Client: Which surface does this minibinder cover? The target is a SiaC family regulatory phosphoprotein domain-containing protein from Bacteroidales, or possibly one domain of it.

Target sequence: MNPLILQASSSTPYIDFNPNENRLTISGYSRPENVRDFYIPILDWLENYRNELKDKKEKEEQIQPIEFDFKFVYFNSSSAKFLYDIIILLNQIQKDGIPLTINWYYDKDDSEFREAGEDLSELAQVTFNFVVYQ

Starting binder, 80 residues: NKSKVERAIELAEEKGKEYAKNPDDDGEEEIDEIEEEIGEPLTDQERRMIAISLLPAARGDKRFFKRAREILIRKQKKNQ

A model of the two together, with the target as the first chain:
């Protein structure tokens, strides 16, 4: 399927979902004026991606491990709701038997942001790999 | 003697039922109402957890509320 690439704005994060590289990245700052208009297409893309991966697995095609990177600087409460939905969908891909790692990036000097990832991981009951920035 | 975060989670459980009736609702009005009713400002992480909680309230996920409450209470104790 085609990549999903959305440029960052002052209120929306950068999206670089590149299935050919087995790497999906969301990064930057999230406080969209219309949070549904921004995130619903992202969730739709991920659902279609899940369906394609399930088809490959059923056909016994080889699936390389997938990396999903959360590289946020900040996100607001309405974004958090949709990020939770993304996390649940990623866990469904994992439960389909597809190798996928969720990476939560944090600044070494921002322990509260690391804790935000730990809280989401515990709340969703989904394991994250925590990765420090510089 | 309930803390700020315990009161907030209980209100989110109540308001989630109304939230679920409107699929276009982003939940910000419900969170603002909770903050007003509590009478104390919510931190960014508290608002995030409350926003996430509104959807499970519509589904009746009692284990979700237990997890959310435990997380927020633990964080509050660390700040004391």
């Amino acid at each position: 399927m085609n990549p999903l690439i959305l440029q960052a704005s002052s209120s929306t994060p950068y999206i670089d979902f590149n299935p050919n590289e087995n790497r999906l990245t969301i990064s930057g700052y999230s406080r969209p004026e219309n949070v549904r208009d921004f995130y619903i297409p992202i969730l739709d893309w991920l659902e279609n991606y899940r369906n394609e991966l399930k088809d490959k697995k059923e056909k016994e095609e080889q699936i390389q491990p997938i990396e999903f990177d959360f590289k946020f600087v900040y996100f607001n409460s309405s974004s958090a709701k949709f990020l939770y939905d993304i996390i649940i969908l990623l866990n469904q891909i994992q439960k389909d038997g597809i190798p996928l790692t969720i990476n939560w990036y944090y600044d070494k000097d921002d322990s509260e942001f690391r804790e935000a990832g730990e809280d989401l991981s515990e709340l969703a009951q989904v394991t994250f790999n925590f990765v420090v920035y510089q | 003697n309930k803390s700020k975060v315990e009161r907030a989670i209980e209100l989110a459980e109540e308001k989630g039922k109304e939230y679920a009736k409107n699929p276009d609702d982003d939940g910000e009005e419900e969170i603002d109402e909770i903050e007003e009713e509590i009478g104390e400002p919510l931190t960014d992480q508290e608002r995030r957890m409350i926003a996430i909680s509104l959807l499970p309230a519509a589904r009746g996920d009692k284990r979700f509320f237990k997890r959310a409450r435990e997380i927020l209470i633990r964080k509050q104790k660390k700040n004391q």

Consultant: It covers a mostly helical face, where target A80, Y84 and L123 form a hydrophobic patch. Around it lie the target's Y74–F75 loop, basic R36 and K81, and acidic E115, D119 and E122. All structures and effects on binding here are computed predictions, not measurements.

Client: The first step is R48→E, in the binder's third helix. What happens?

Consultant: It is predicted to be strongly deleterious. Arginine hydrogen-bonds to the backbone of target F75 and rests against F75 and A80. With glutamate, the binder has no reliable placement, plausibly because a carboxylate cannot donate that bond.

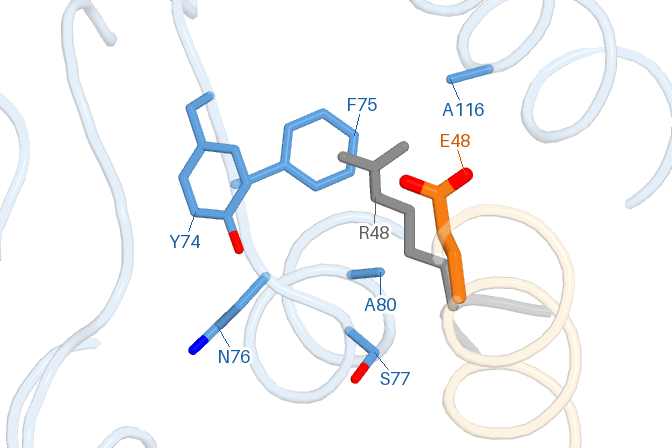
R48→E, with the old side chain gray, the new one orange, and target residues including F75 and A80 blue. In every panel, a dashed line is a polar contact in that particular model; the text goes by what most predictions agree on, which may be fewer bonds.

Client: What about its neighbour, R47→N?

Consultant: That too is predicted to be strongly deleterious. Arginine only grazes target S77, yet asparagine leaves no dependable binding arrangement. So faint a contact does not explain the loss.

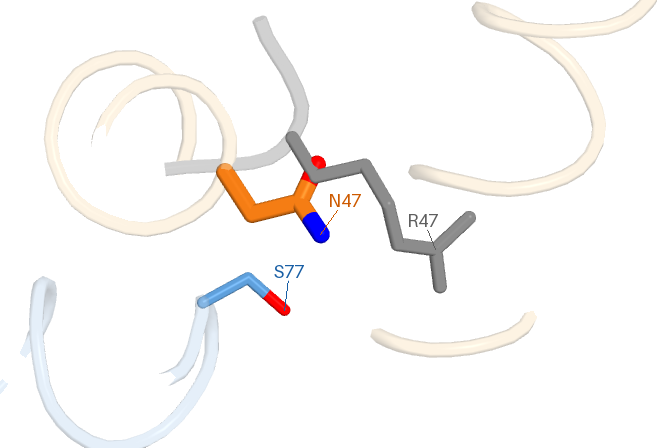
R47→N near target S77, with the variant overlaid on the earlier pose.

Client: And D44→L, in the same helix?

Consultant: This edit is predicted to be beneficial, and it joins the running best. Aspartate hardly reaches target Y74, whereas leucine lies against it, probably giving the aromatic ring a better nonpolar partner. Target K81 also gains a backbone hydrogen bond from binder D26 and contact with binder A51.

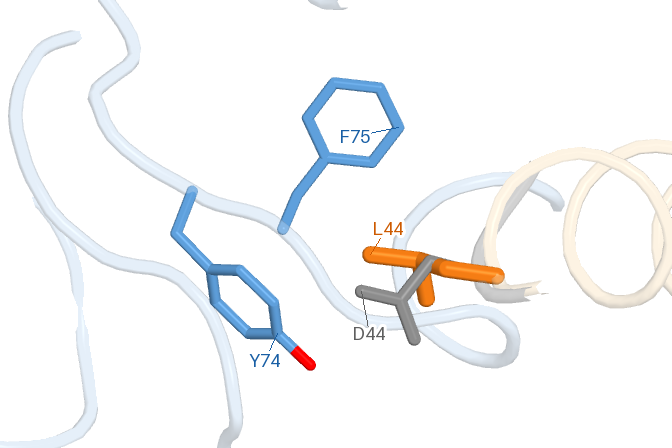
D44→L beside target Y74 and F75.

Client: With L44 in place, what does P56→L do in the fourth helix?

Consultant: The predicted effect is deleterious. Proline has no consistent target contact. Leucine reaches target Y84, and binder R59 gains a salt bridge to target D85, but binder L55 and F64 both lose Y84. The newcomer may displace more useful packing.

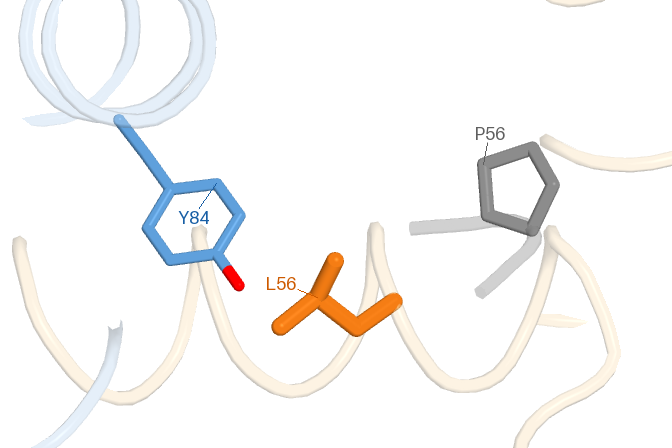
P56→L near target Y84, with the old binder overlaid on the new pose.

Client: How does R48→I fare?

Consultant: It is predicted to be strongly deleterious. Isoleucine still touches target F75 and A80, but the backbone bond to F75 and contact with S77 disappear, and binder Q45 stops packing against target A116. Hydrophobic bulk alone seems unable to replace arginine's reach and polar tip.

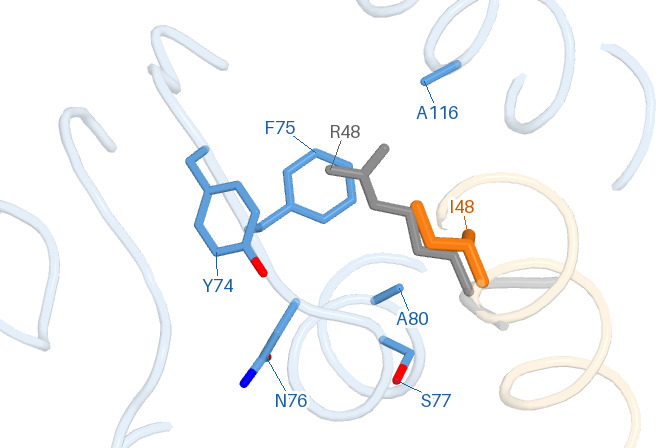
R48→I among target F75, S77, A80 and A116.

Client: What follows from Q45→M, also in the third helix?

Consultant: A strongly deleterious effect is predicted. Glutamine sits against target A116 and hydrogen-bonds to D119, while methionine merely brushes target Y74 and E112. The binder shifts, gaining some hydrophobic contacts but losing hydrogen bonds to target K81 and S78. The amide may help hold the helix in register.

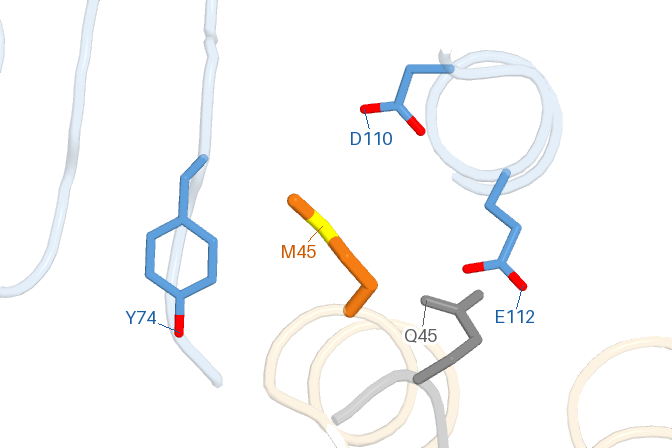
Q45→M with target Y74, D110 and E112, the old binder overlaid on the new pose.

Client: And P23→Q, in the loop after the first helix?

Consultant: This step is predicted to be strongly deleterious. Proline's backbone hydrogen-bonds to target R36, which glutamine scarcely touches. Binder D24 loses its salt bridge to R36, and binder R67 loses its hold on target L123. Glutamine has the same carbonyl, so proline's contribution is probably to shape the loop.

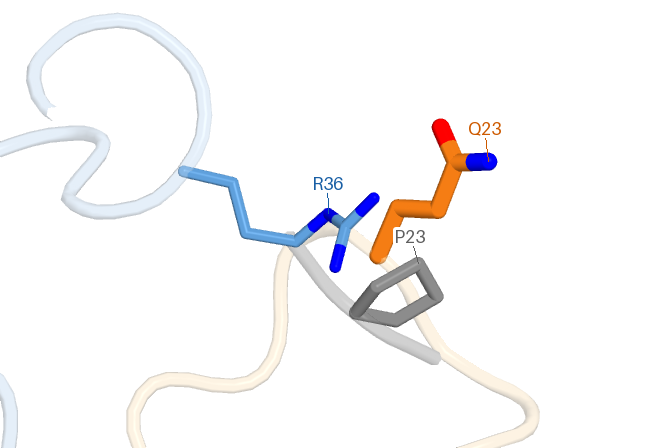
P23→Q near target R36, with the old binder overlaid on the new pose.

Client: What does R67→Q do in the fifth helix?

Consultant: It is predicted to be deleterious. Arginine hydrogen-bonds to the backbone of target L123 and lies along L123 and Q125. Glutamine keeps only Q125, perhaps being too short for the backbone bond. Contacts with target K81 also fall away.

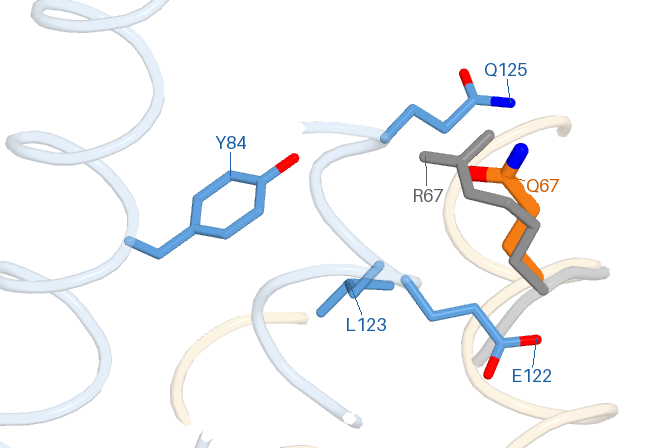
R67→Q beside target Y84, E122, L123 and Q125.

Client: How about R48→E again, now with L44 present?

Consultant: Again the prediction is strongly deleterious. Arginine's bond to target F75 and its packing there give way to an unsettled complex. The leucine evidently cannot compensate.

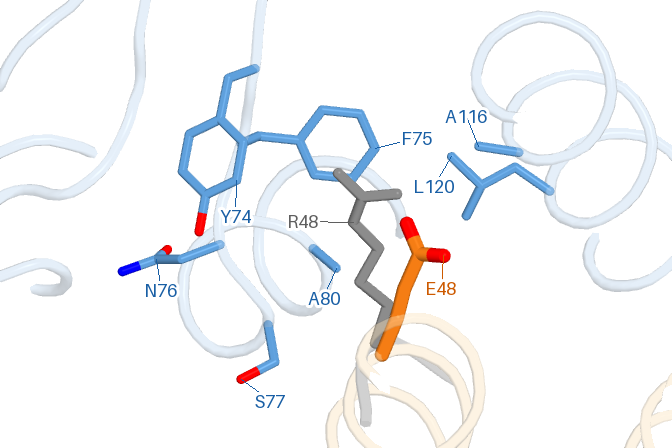
R48→E in the L44 binder, near target F75, S77 and A80.

Client: What about I52→L, in the third helix?

Consultant: The swap is predicted to be deleterious. Leucine retains isoleucine's contacts with target A80, Y84 and L123 and adds K81, so the contacts do not explain it. The different branching may fit the patch less well.

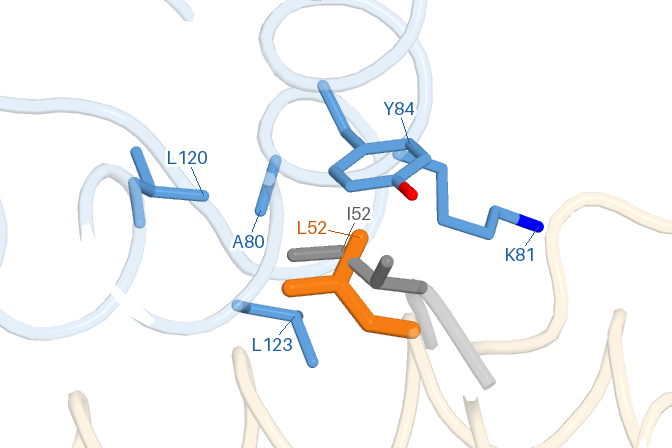
I52→L among target A80, K81, Y84 and L123.

Client: And L44→S?

Consultant: That is predicted to be strongly deleterious. Serine still meets target Y74, but the binder shifts, its hydrogen bonds to target K81 rearrange, and binder Q45 loses target A116. Taken with the original aspartate, this suggests that a nonpolar side chain suits the site better than a small polar one.

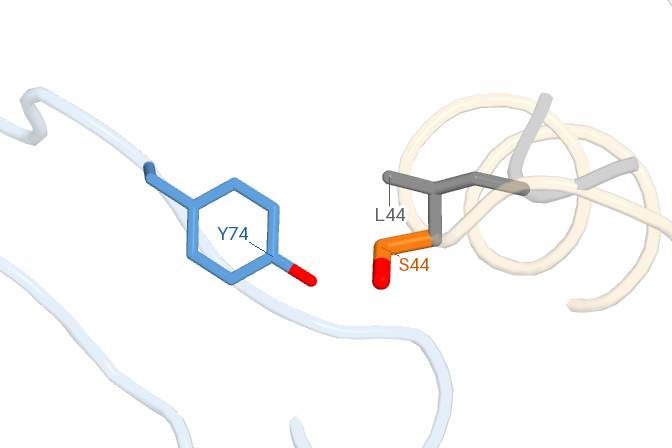
L44→S beside target Y74, with the old binder overlaid on the new pose.

Client: What happens with R47→I?

Consultant: A strongly deleterious result is predicted. As with asparagine, the binder finds no convincing position, although arginine only skims target S77. R47 might support the binder's own structure or charge balance, but the interface contacts leave that open.

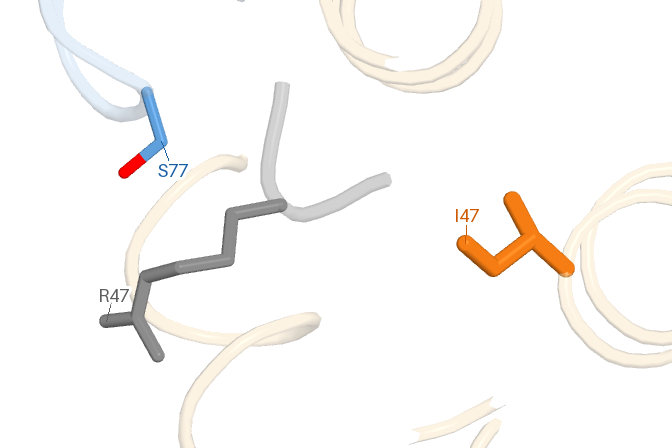
R47→I near target S77, with the variant overlaid on the earlier pose.

Client: How does Y19→D fare in the first helix?

Consultant: It is predicted to be strongly deleterious. Tyrosine's hydrogen bond to target K81 becomes a salt bridge, and new hydrogen bonds appear elsewhere. However, binder D24, D26 and E28 lose contacts with target R36, K81 and S78, respectively. Another negative charge may disturb that already acidic stretch.

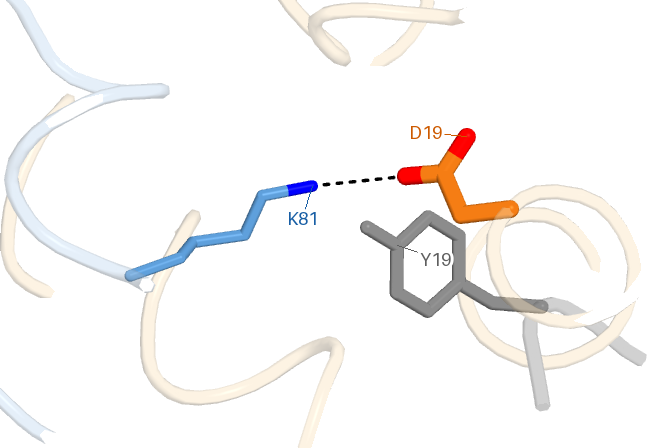
Y19→D beside target K81.

Client: And A68→V, in the fifth helix?

Consultant: The edit is predicted to be neutral, so alanine stays. Valine rests against target L123, which alanine hardly reaches, but contacts with target R36 and K81 are lost elsewhere. The gain and losses may cancel.

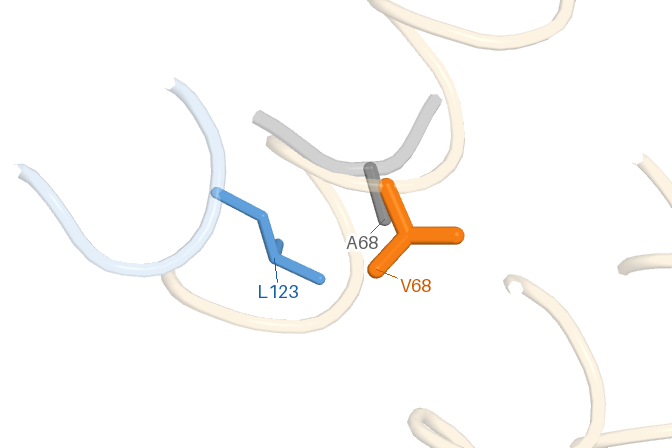
A68→V beside target L123.

Client: What does G27→P do at the start of the second helix?

Consultant: It is predicted to be beneficial, and the running best now carries it alongside L44. Glycine barely meets target K81, whereas proline nestles against S78 and K81. The binder's loop contacts reorganize: D25 takes over the salt bridge to target R36 from D24, which gains target I40, and the backbone of P23 replaces Y19 and D26 in bonding to target K81. Proline plausibly supplies both packing surface and rigidity.

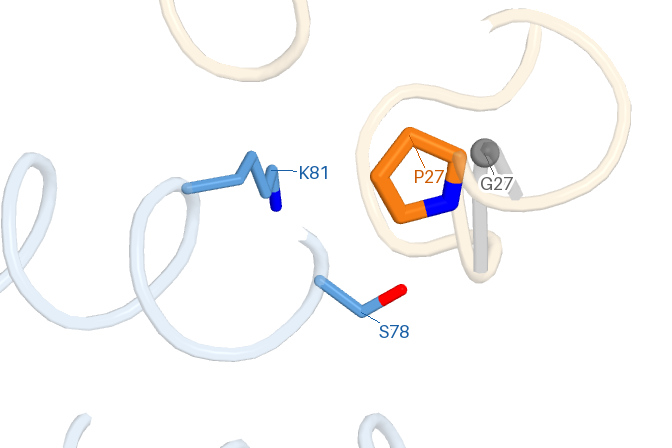
G27→P beside target S78 and K81.

Client: What about D26→Y, in the adjoining loop?

Consultant: The prediction is deleterious. Aspartate touches target V35 and hydrogen-bonds to S78. Tyrosine instead bonds to the target backbone from P32 to V35 and lies against N34 and V35, while binder D24 and R67 lose packing with target I40 and L123, respectively. The new contacts apparently do not repay those given up.

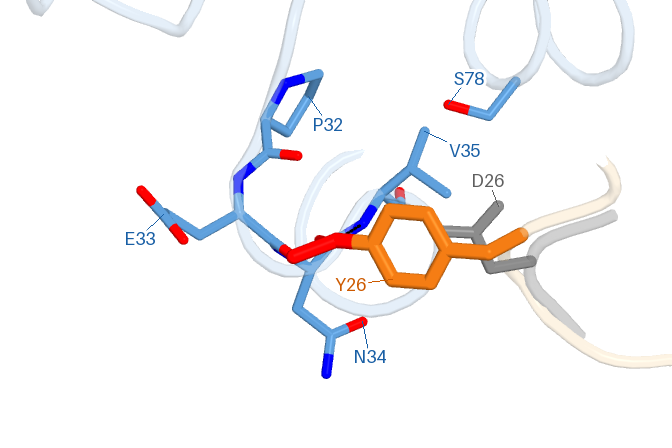
D26→Y with target P32, E33, N34, V35 and S78.

Client: And I52→F?

Consultant: This one is predicted to be neutral, and isoleucine remains. Phenylalanine keeps target A80, Y84 and L123 and extends to L120, with mixed gains and losses elsewhere. The patch seems to accommodate a ring without rewarding it; given the leucine result, shape may matter more than size.

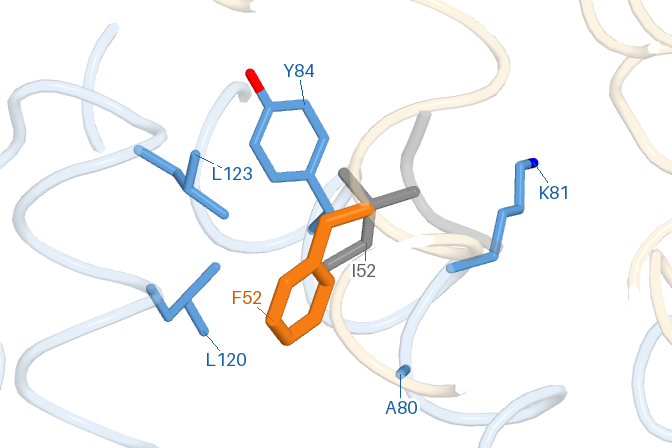
I52→F among target A80, Y84, L120 and L123.

Client: Which design is best overall?

Consultant: The one carrying D44→L + G27→P. It is predicted to bind far better than the starting design, with a confidently modelled interface.

Final sequence: NKSKVERAIELAEEKGKEYAKNPDDDPEEEIDEIEEEIGEPLTLQERRMIAISLLPAARGDKRFFKRAREILIRKQKKNQ

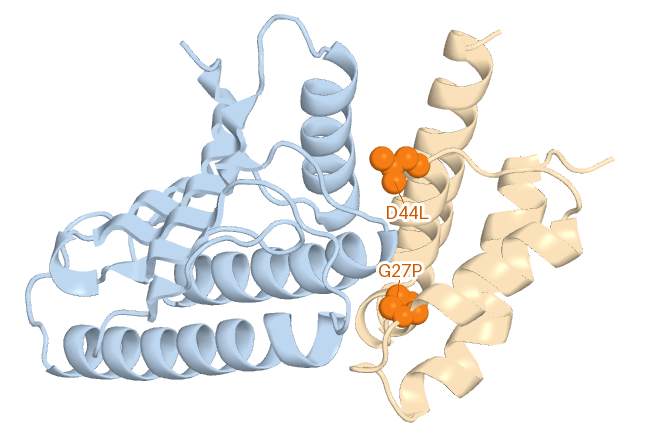
The whole complex, with the target pale blue, the binder pale orange, and the side chains from D44→L + G27→P as orange spheres.

Client: So what does this target want from a binder?

Consultant: The predictions favor a hydrophobic centre, with binder M49, I52 and F64 covering the patch formed by target A80, Y84 and L123, and a nonpolar L44 against target Y74. Around it they favor well-placed hydrogen-bond donors: binder R48 and R67 to the backbones of target F75 and L123, and binder Q45 to target D119.

Near target R36, S78 and K81, they favor an acidic binder loop flanked by P23 and P27, with Y19 nearby. Binder R74, K75 and K78 pair with the target's acidic edge, though no edit tests them.

They disfavor replacing those donors, changing binder R47 merely because it makes little contact, putting a small polar residue at binder position 44, or making position 19 acidic. Extra contacts are no guarantee either: leucine at binder position 52 or 56 and tyrosine at 26 all reach new target residues, yet weaken predicted binding.